Minibinder variants against a Dyadobacter lipocalin-like domain-containing protein

The starting design is a 70-residue minibinder that lays two helices against a lipocalin-like domain-containing protein from Dyadobacter. None of these binders has been made or assayed; all structures and binding effects are computed.

Target sequence: MKITHYATRSLYAMLLAMALIVAACKDDKEPDAEPLDNNPIVGTWQLTAITPEPGAPPIGNIEQIKAVVPCIFEMKLTFNANNTIATADCPVAVTAIGTLVPVGTNAKWKVNGDKLTLTEGSNSEEFKITQTQTDLTVVVNTNTDTTKPPVNALLIFKRV

Starting design: QPNLTPEEREENRLIREAALASVNRAKKVIAELEEAKRKGLGPAEDLENQIQLFKIAATIIAGAAEAMQQ

Structure prediction before any mutation:
């Protein structure tokens, strides 16, 4: 019973997102709608690796994280043309990464050059990114203790 | 809707339980790595780096569990 309910909600959410994408492809100007963003980051991205930033202190064998969160590399982020964000697959990973990168349902994104800005309410945070048509890398500081040196990692995504 | 539905609340409870289980798995791995380091079973620097990774993961996942208590 729960599987059918989750499948129905996921399908409904995907259909709604597809409808928004279709509306975003319209050439019409709508006086009350926010401008659509055609940045290459628009789309759905799957987390495929976490690696130390070059020059950062070693952080061990990251593949061992699968012993703690087995689904971590199934996690997906979607950047919508209306500057909203959706997440899918592996809710524990989504929630945990969400403590470092504000990707909640109220989050808004903006890209300027190699900088991704994520805003959720009054909280705004900037991340260095690198992107190609198929790859997205986001630099995150995994050390939230401001009294300690940052421990930067790269969240590496592939377009799906 | 401004409030969580009963199904959203149950989903958060399940995510929180999974996150707490993940924290417990991380703590167990840390204890094993610390014991290995004490016994000299492998390069101490590699073991310390691995311990640090699981401590960071445990801290982040514990924060996720706390966020799911809404």
């Amino acid at each position: 019973m729960k599987i059918t309910h989750y499948a129905t909600r996921s399908l409904y959410a995907m259909l709604l997102a597809m409808a928004l994408i279709v509306a975003a492809c319209k050439d019409d100007k709508e006086p009350d709608a926010e401008p659509l963003d055609n940045n290459p980051i628009v789309g759905t991205w799957q987390l495929t690796a976490i690696t130390p930033e070059p020059g950062a202190p070693p952080i061990g064998n990251i593949e061992q994280i699968k012993a703690v969160v087995p689904c971590i590399f199934e996690m997906k982020l979607t950047f919508n043309a209306n500057n909203t964000i959706a997440t899918a697959d592996c809710p524990v990973a989504v929630t945990a990464i969400g403590t470092l990168v504000p990707v909640g349902t109220n989050a808004k994104w903006k890209v300027n050059g190699d900088k991704l800005t994520l805003t959720e309410g009054s909280n705004s945070e900037e991340f260095k990114i690198t992107q190609t048509q198929t790859d997205l890398t986001v630099v995150v500081n995994t050390n939230t203790d401001t009294t300690k040196p940052p421990v930067n990692a790269l969240l590496i995504f592939k377009r799906v | 809707q401004p409030n969580l539905t009963p199904e959203e609340r149950e989903e958060n409870r399940l995510i929180r339980e999974a996150a707490l289980a993940s924290v417990n798995r991380a703590k167990k791995v840390i204890a094993e790595l610390e014991e290995a380091k004490r016994k000299g079973l492998g390069p101490a620097e590699d073991l310390e780096n691995q311990i640090q990774l699981f401590k960071i993961a445990a801290t982040i996942i514990a924060g996720a569990a706390e966020a799911m208590q809404q």

On binder helix 1, I15 touches target P91 and V92, while S22 and A26 rest against target V68. Binder S22 and R25 both hydrogen bond to the target backbone at V68, and R25 also does so at A67. On helix 2, N49, Q50 and L53 follow the target segment from P58 to I65, and F54 covers target Q64 and V68. Further along, binder I56 meets target T142, and binder I60, A64 and M68 lie over the target patch formed by T95, A96 and L100.

Each mutant is built from, and compared with, the best binder so far, called the template. The starting design is the first template.

Mutant 1. With I61V and M68Y, predicted affinity is much lower. Binder I61 only grazes target V68, V69, V92 and A96, while binder M68 leans on target T95. The mutant cannot be placed reliably on the target, so the cost of shortening one side chain and enlarging the other remains unexplained.

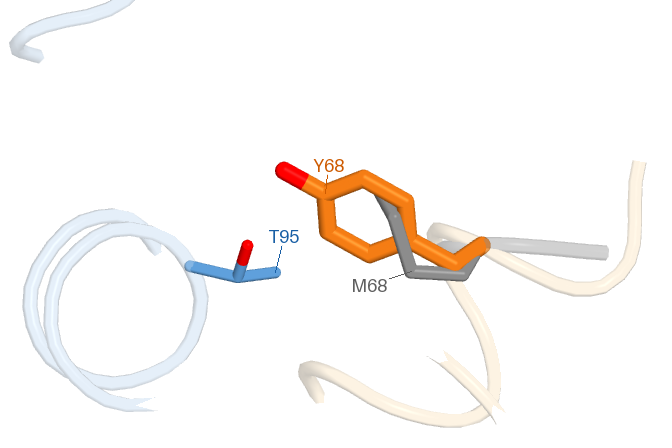
M68Y near target T95, with the mutant laid onto the template's pose; close-ups show the old side chain in gray, the new in orange and target residues in blue. Only one of the repeated predictions is pictured each time, with dashes for its possible hydrogen bonds; some don't hold up in repeat predictions, and the text doesn't count them.

Mutant 2. R25I with Q50T sharply reduces predicted binding. Both original residues hydrogen bond to the target backbone, R25 at A67 and V68, and Q50 at N61. No dependable pose emerges. Isoleucine has no side-chain donor and threonine may be too short, so either mutation could contribute.

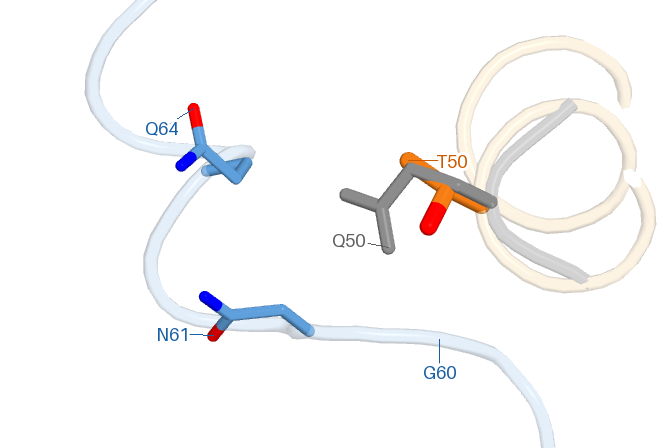
Q50T beside target G60, N61 and Q64, with the mutant overlaid on the template's pose.

Mutant 3. E7D leaves predicted binding essentially unchanged. Neither acidic side chain keeps a lasting target contact from this early position in helix 1, and the template retains E7.

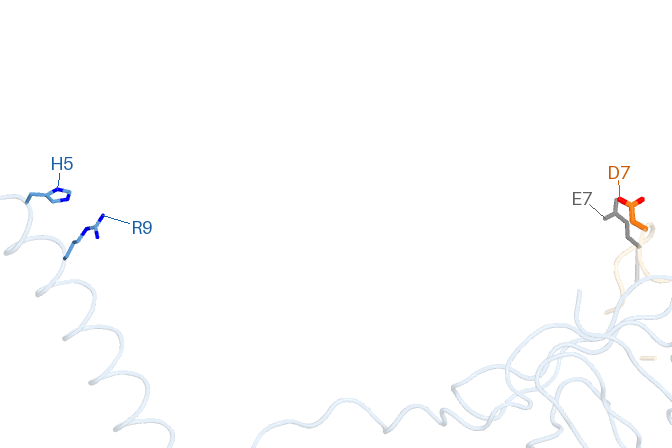
E7D, shown with target H5 and R9.

Mutant 4. The pair E11A and R25P is far inferior by the score. Binder E11 has no stable partner on the target, whereas proline cannot supply the hydrogen bonds of R25 and may distort helix 1. That is an inference, as the mutant's placement is uncertain.

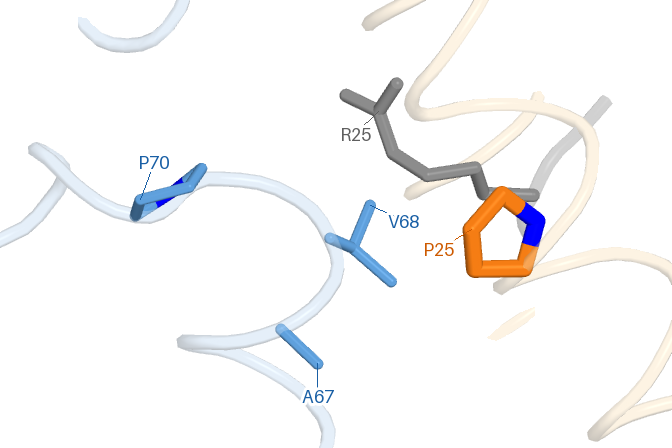
R25P, shown with target A67, V68 and P70.

Mutant 5. Predicted affinity is much lower with R25K and L53I, and no clear binding mode results. Lysine keeps the charge but lacks arginine's multiple donor nitrogens. Isoleucine branches closer to the backbone than binder L53, which fits against target I59, I62 and I65. Either conservative mutation could be responsible.

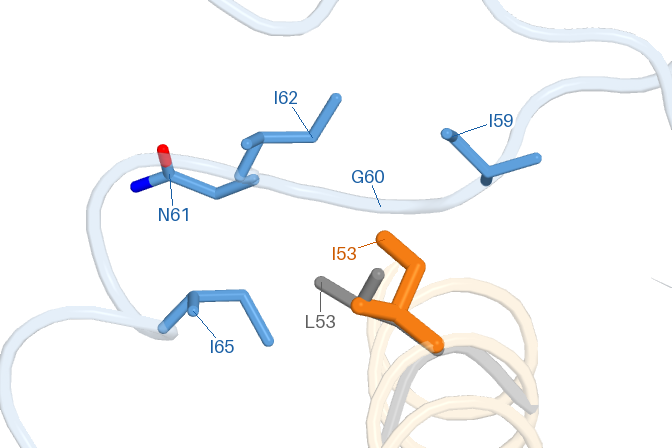
L53I among target I59, G60, N61, I62 and I65, with the mutant set onto the template's pose.

Mutant 6. R25W alone greatly reduces predicted binding, leaving no trustworthy pose. This isolates binder position 25. A rigid indole presumably cannot reproduce arginine's hydrogen bonds to the backbone of target A67 and V68, a requirement consistent with the isoleucine, proline and lysine mutants.

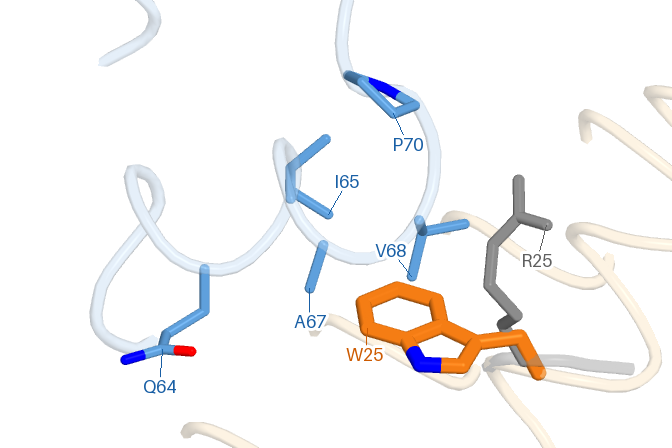
R25W near target Q64, I65, A67, V68 and P70, with the mutant laid onto the template's pose.

Mutant 7. N49R with F54I is inferior by the score. In the template, N49 touches target P58 and F54 covers target Q64 and V68. The mutant's contacts are too uncertain to separate the added charge from the lost ring.

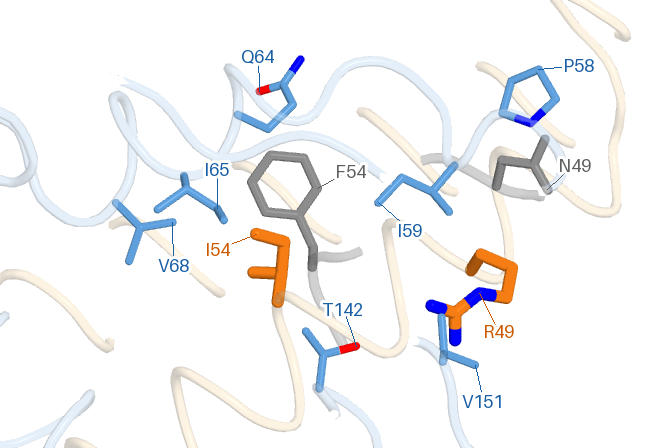
F54I and N49R with target P58, I59, Q64, I65, V68, T142 and V151.

Mutant 8. E10D and F54Y together give lower predicted affinity. Binder position 10 has no consistent contact either way. Binder Y54 preserves the packing against target Q64 and V68 and adds a hydrogen bond to the Q64 backbone. Binder Q50 also bonds to target Q64, and binder I61 reaches target V69. These gains do not explain the decline.

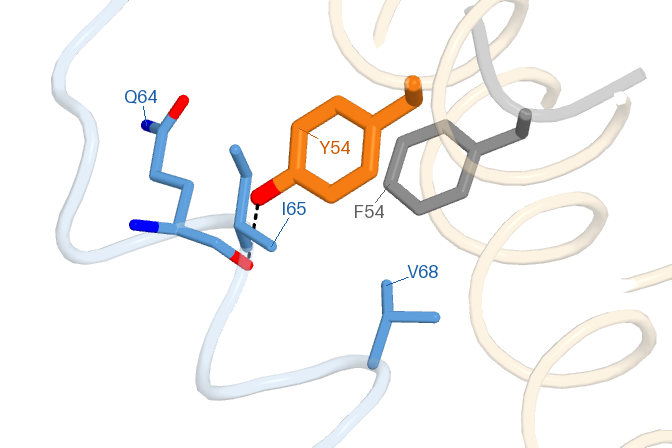
F54Y beside target Q64, I65 and V68.

Mutant 9. With F54I alone, predicted binding is about unchanged, and the template keeps F54. Isoleucine still covers target Q64 and V68, and binder Q50 now touches Q64 too. A ring therefore seems dispensable here, which points to N49R, alone or in combination, as the liability in mutant 7.

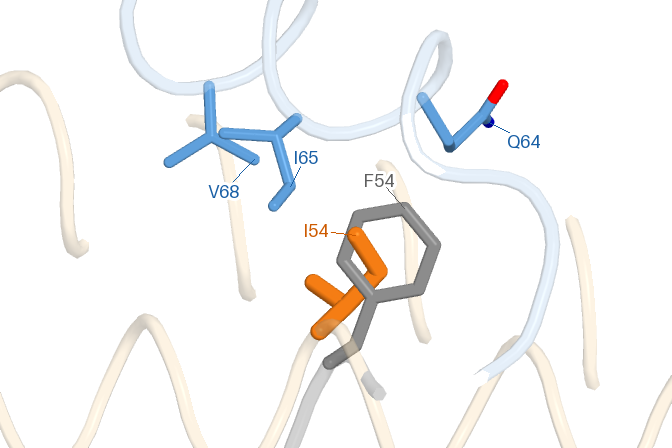
F54I beside target Q64, I65 and V68.

Mutant 10. A26L makes predicted affinity much lower. The methyl group of binder A26 sits directly against target V68. The mutant finds no convincing pose, probably because leucine needs more room than this close approach allows.

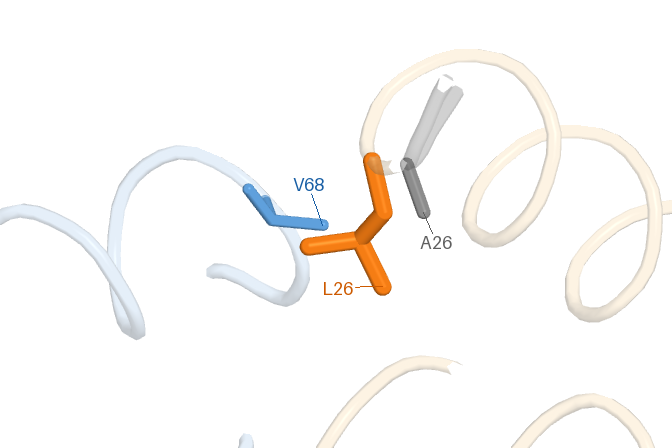
A26L next to target V68.

Mutant 11. L53E is far inferior by the score. Binder L53 nestles among target I59, I62 and I65. Although the mutant's position is unresolved, a likely cause is the cost of stripping water from a carboxylate among nonpolar side chains.

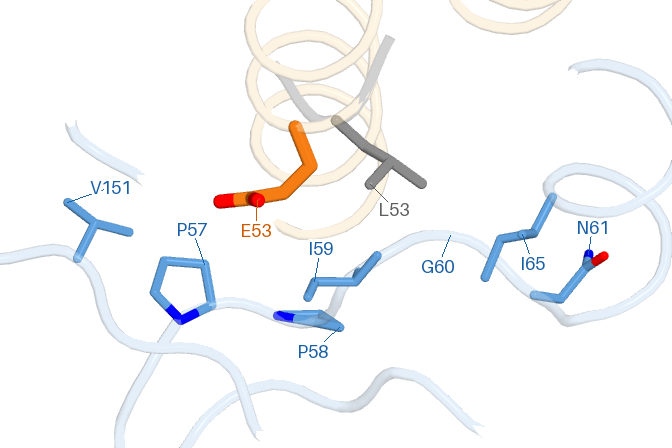
L53E with target P57, P58, I59, G60, N61, I65 and V151.

Mutant 12. Q1S with I56K improves predicted binding, and this mutant becomes the template. Binder residue 1 makes no lasting contact before or after, while position 56 moves from target T142 to T99 as the pose shifts. Binder R25 gains packing against target A67 and P70, and binder V29 against target Q64. Binder I60 leaves target A96 and L100, and binder A64 leaves target T95. I56K is the likelier driver, though no mutant isolates it.

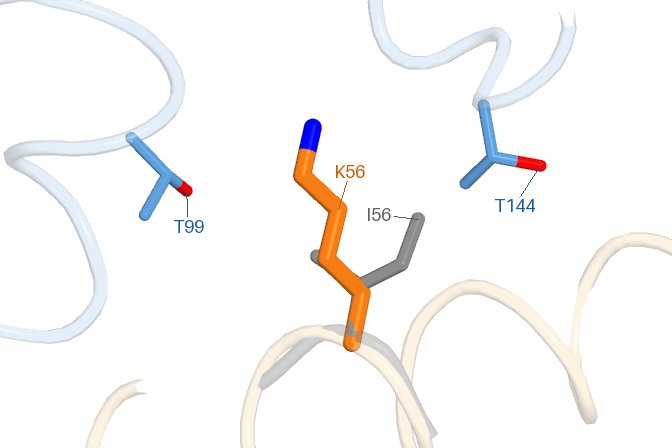
I56K near target T99 and T144, with the previous binder laid onto the new pose.

Mutant 13. Predicted binding is reduced by D46Y with F54L. Binder D46 lies against target P57 and P58, which tyrosine merely brushes. Binder F54 spans target Q64, I65 and V68, whereas leucine hardly reaches V68. Binder Q50 also loses its packing on target P58 and G60. These losses apparently outweigh a new salt bridge from binder E45 to target K148 and hydrogen bonds from binder N49 to the target backbone at T142 and T144.

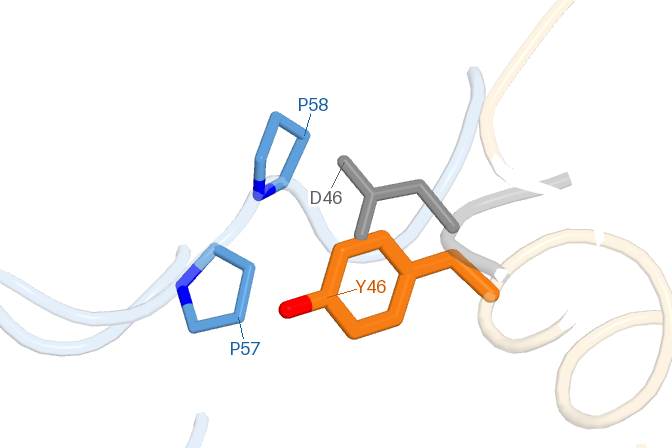
D46Y beside target P57 and P58.

Mutant 14. S22Q and L53K give much lower predicted affinity, with no reliable pose. Glutamine may be too long to copy the hydrogen bond from binder S22 to target V68. Binder L53, which now rests on target T142, is exchanged for a charged residue. The two effects cannot be separated.

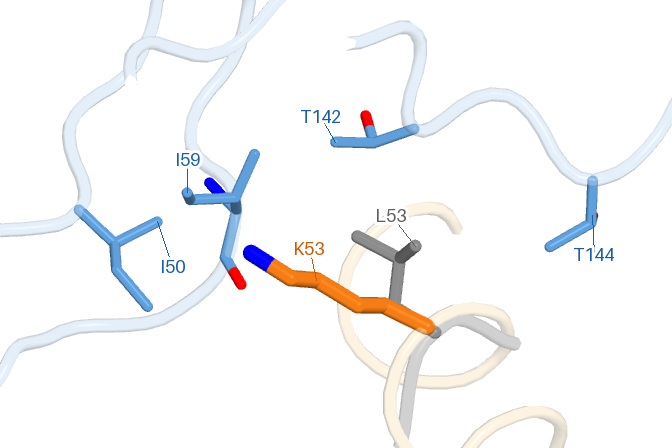
L53K near target I50, I59, T142 and T144, with the mutant overlaid on the template's pose.

Mutant 15. Q52T is roughly equivalent by the score and is not carried forward. Threonine gives up the contact between binder Q52 and target T144, while binder I60 picks up target T95. The two changes may offset each other, or both may matter little.

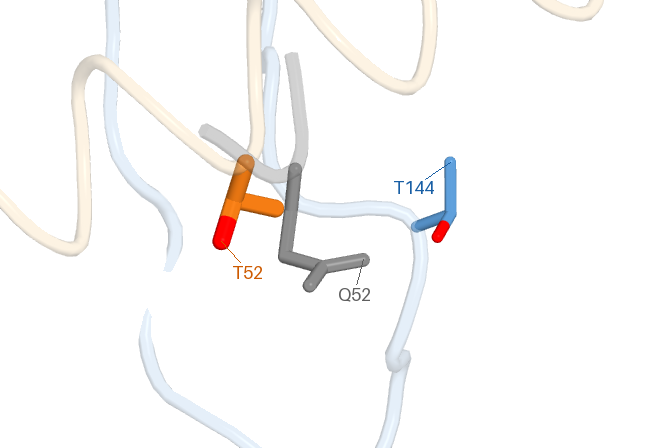
Q52T, shown with target T144.

Mutant 16. Predicted affinity is higher with K56F, which enters the template. Where lysine touches target T99, phenylalanine lies against target L100, V140, T142 and T144. The pose shifts: binder I60 trades target T99 for L100, and binder A64 meets target T95 and A96, while binder V29 and I61 lose target V68 and V92, respectively. The broad ring plausibly suits these aliphatic side chains and threonine methyl groups better than a flexible, charged chain does.

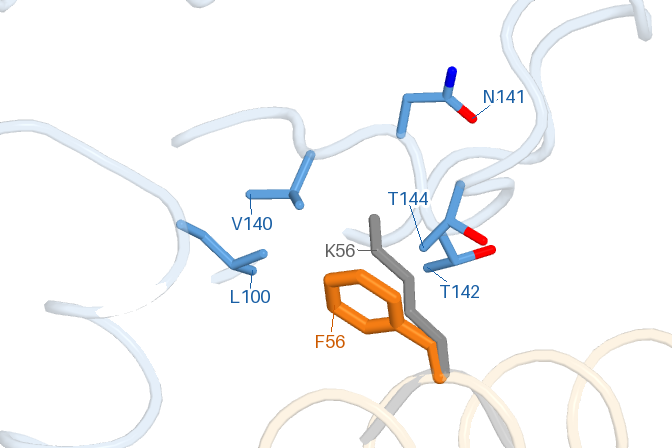
K56F among target L100, V140, N141, T142 and T144, with the previous binder set onto the new pose.

Mutant 17. I60A with A64L is superior by the score, and both mutations join the template. Binder position 60 gives up target A96 and L100 and only skims T95 and T99. Binder L64 covers target P91, V92 and T95, where alanine meets T95 and A96. In the shifted pose, binder V29 and I61 regain target V68 and V92, binder F56 exchanges target T142 for T99, and binder M68 leaves target T95. Moving bulk one turn along the helix may seat it better, but neither mutation is assessed alone.

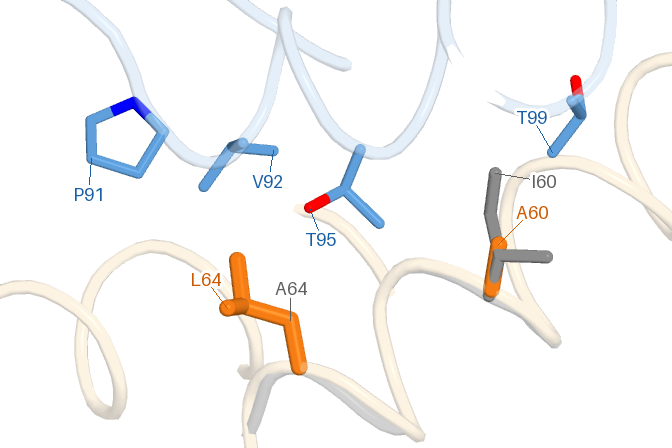
A64L and I60A with target P91, V92, T95 and T99, the previous binder laid onto the new pose.

Mutant 18. Q50F with I61A strongly reduces predicted binding. Phenylalanine keeps the packing of binder Q50 on target P58, I59 and G60 but loses its hydrogen bond to the P58 backbone. Binder I61 sits against target V92 and A96, whereas alanine scarcely reaches V92. Binder R25 also loses packing against target A67. The missing bond and the thinner hydrophobic contact may both count.

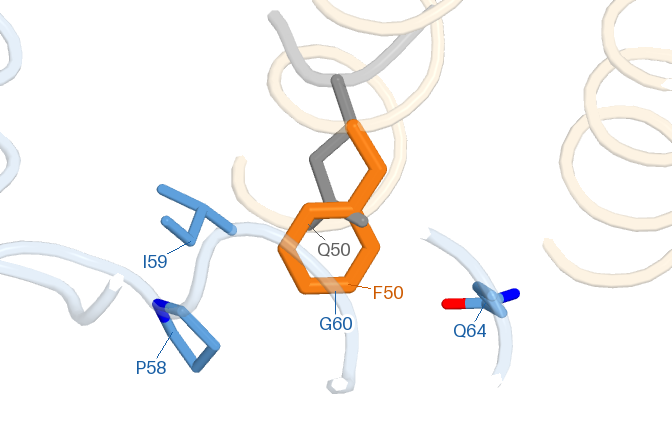
Q50F beside target P58, I59, G60 and Q64.

The best design overall is mutant 17, which carries Q1S, I56F, I60A and A64L relative to the start. Its predicted affinity is far higher than the starting design's, and its interface is modelled with confidence.

Final design: SPNLTPEEREENRLIREAALASVNRAKKVIAELEEAKRKGLGPAEDLENQIQLFKFAATAIAGLAEAMQQ

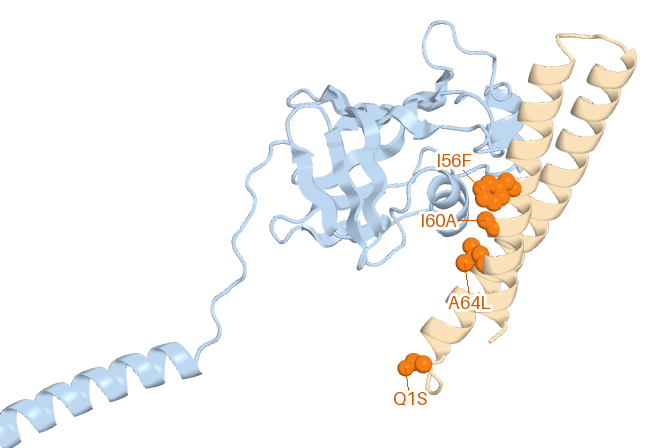
The whole final complex, with the target in pale blue, the binder in pale orange and side chains that differ from the start as orange spheres.

The predictions favor a binder that surrounds target V68 and hydrogen bonds to the exposed backbone there. On helix 1, that means arginine at 25 and a small residue at 26, the two preferences supported by single mutations, along with serine at 22. Binder I15 and V29 add nonpolar contact on either side.

On helix 2, they favor glutamine at 50 for the backbone of target P58, and leucine at 53 against target T142. Binder position 54 suits phenylalanine, with isoleucine comparable in the starting pose, and position 56 does best with phenylalanine, near target T99 and T144. The target helix from P91 to A96 is best covered by binder I61 and L64, with alanine at 60. The evidence for binder positions 22, 50, 60, 61 and 64 comes only from paired mutations.

The predictions argue against replacing binder R25, adding bulk at 26 or placing a charge at 53, and more tentatively against shortening I61. Extra hydrogen bonds or a salt bridge do not by themselves ensure higher predicted affinity, so the existing backbone bonds and close nonpolar fit are the features to preserve.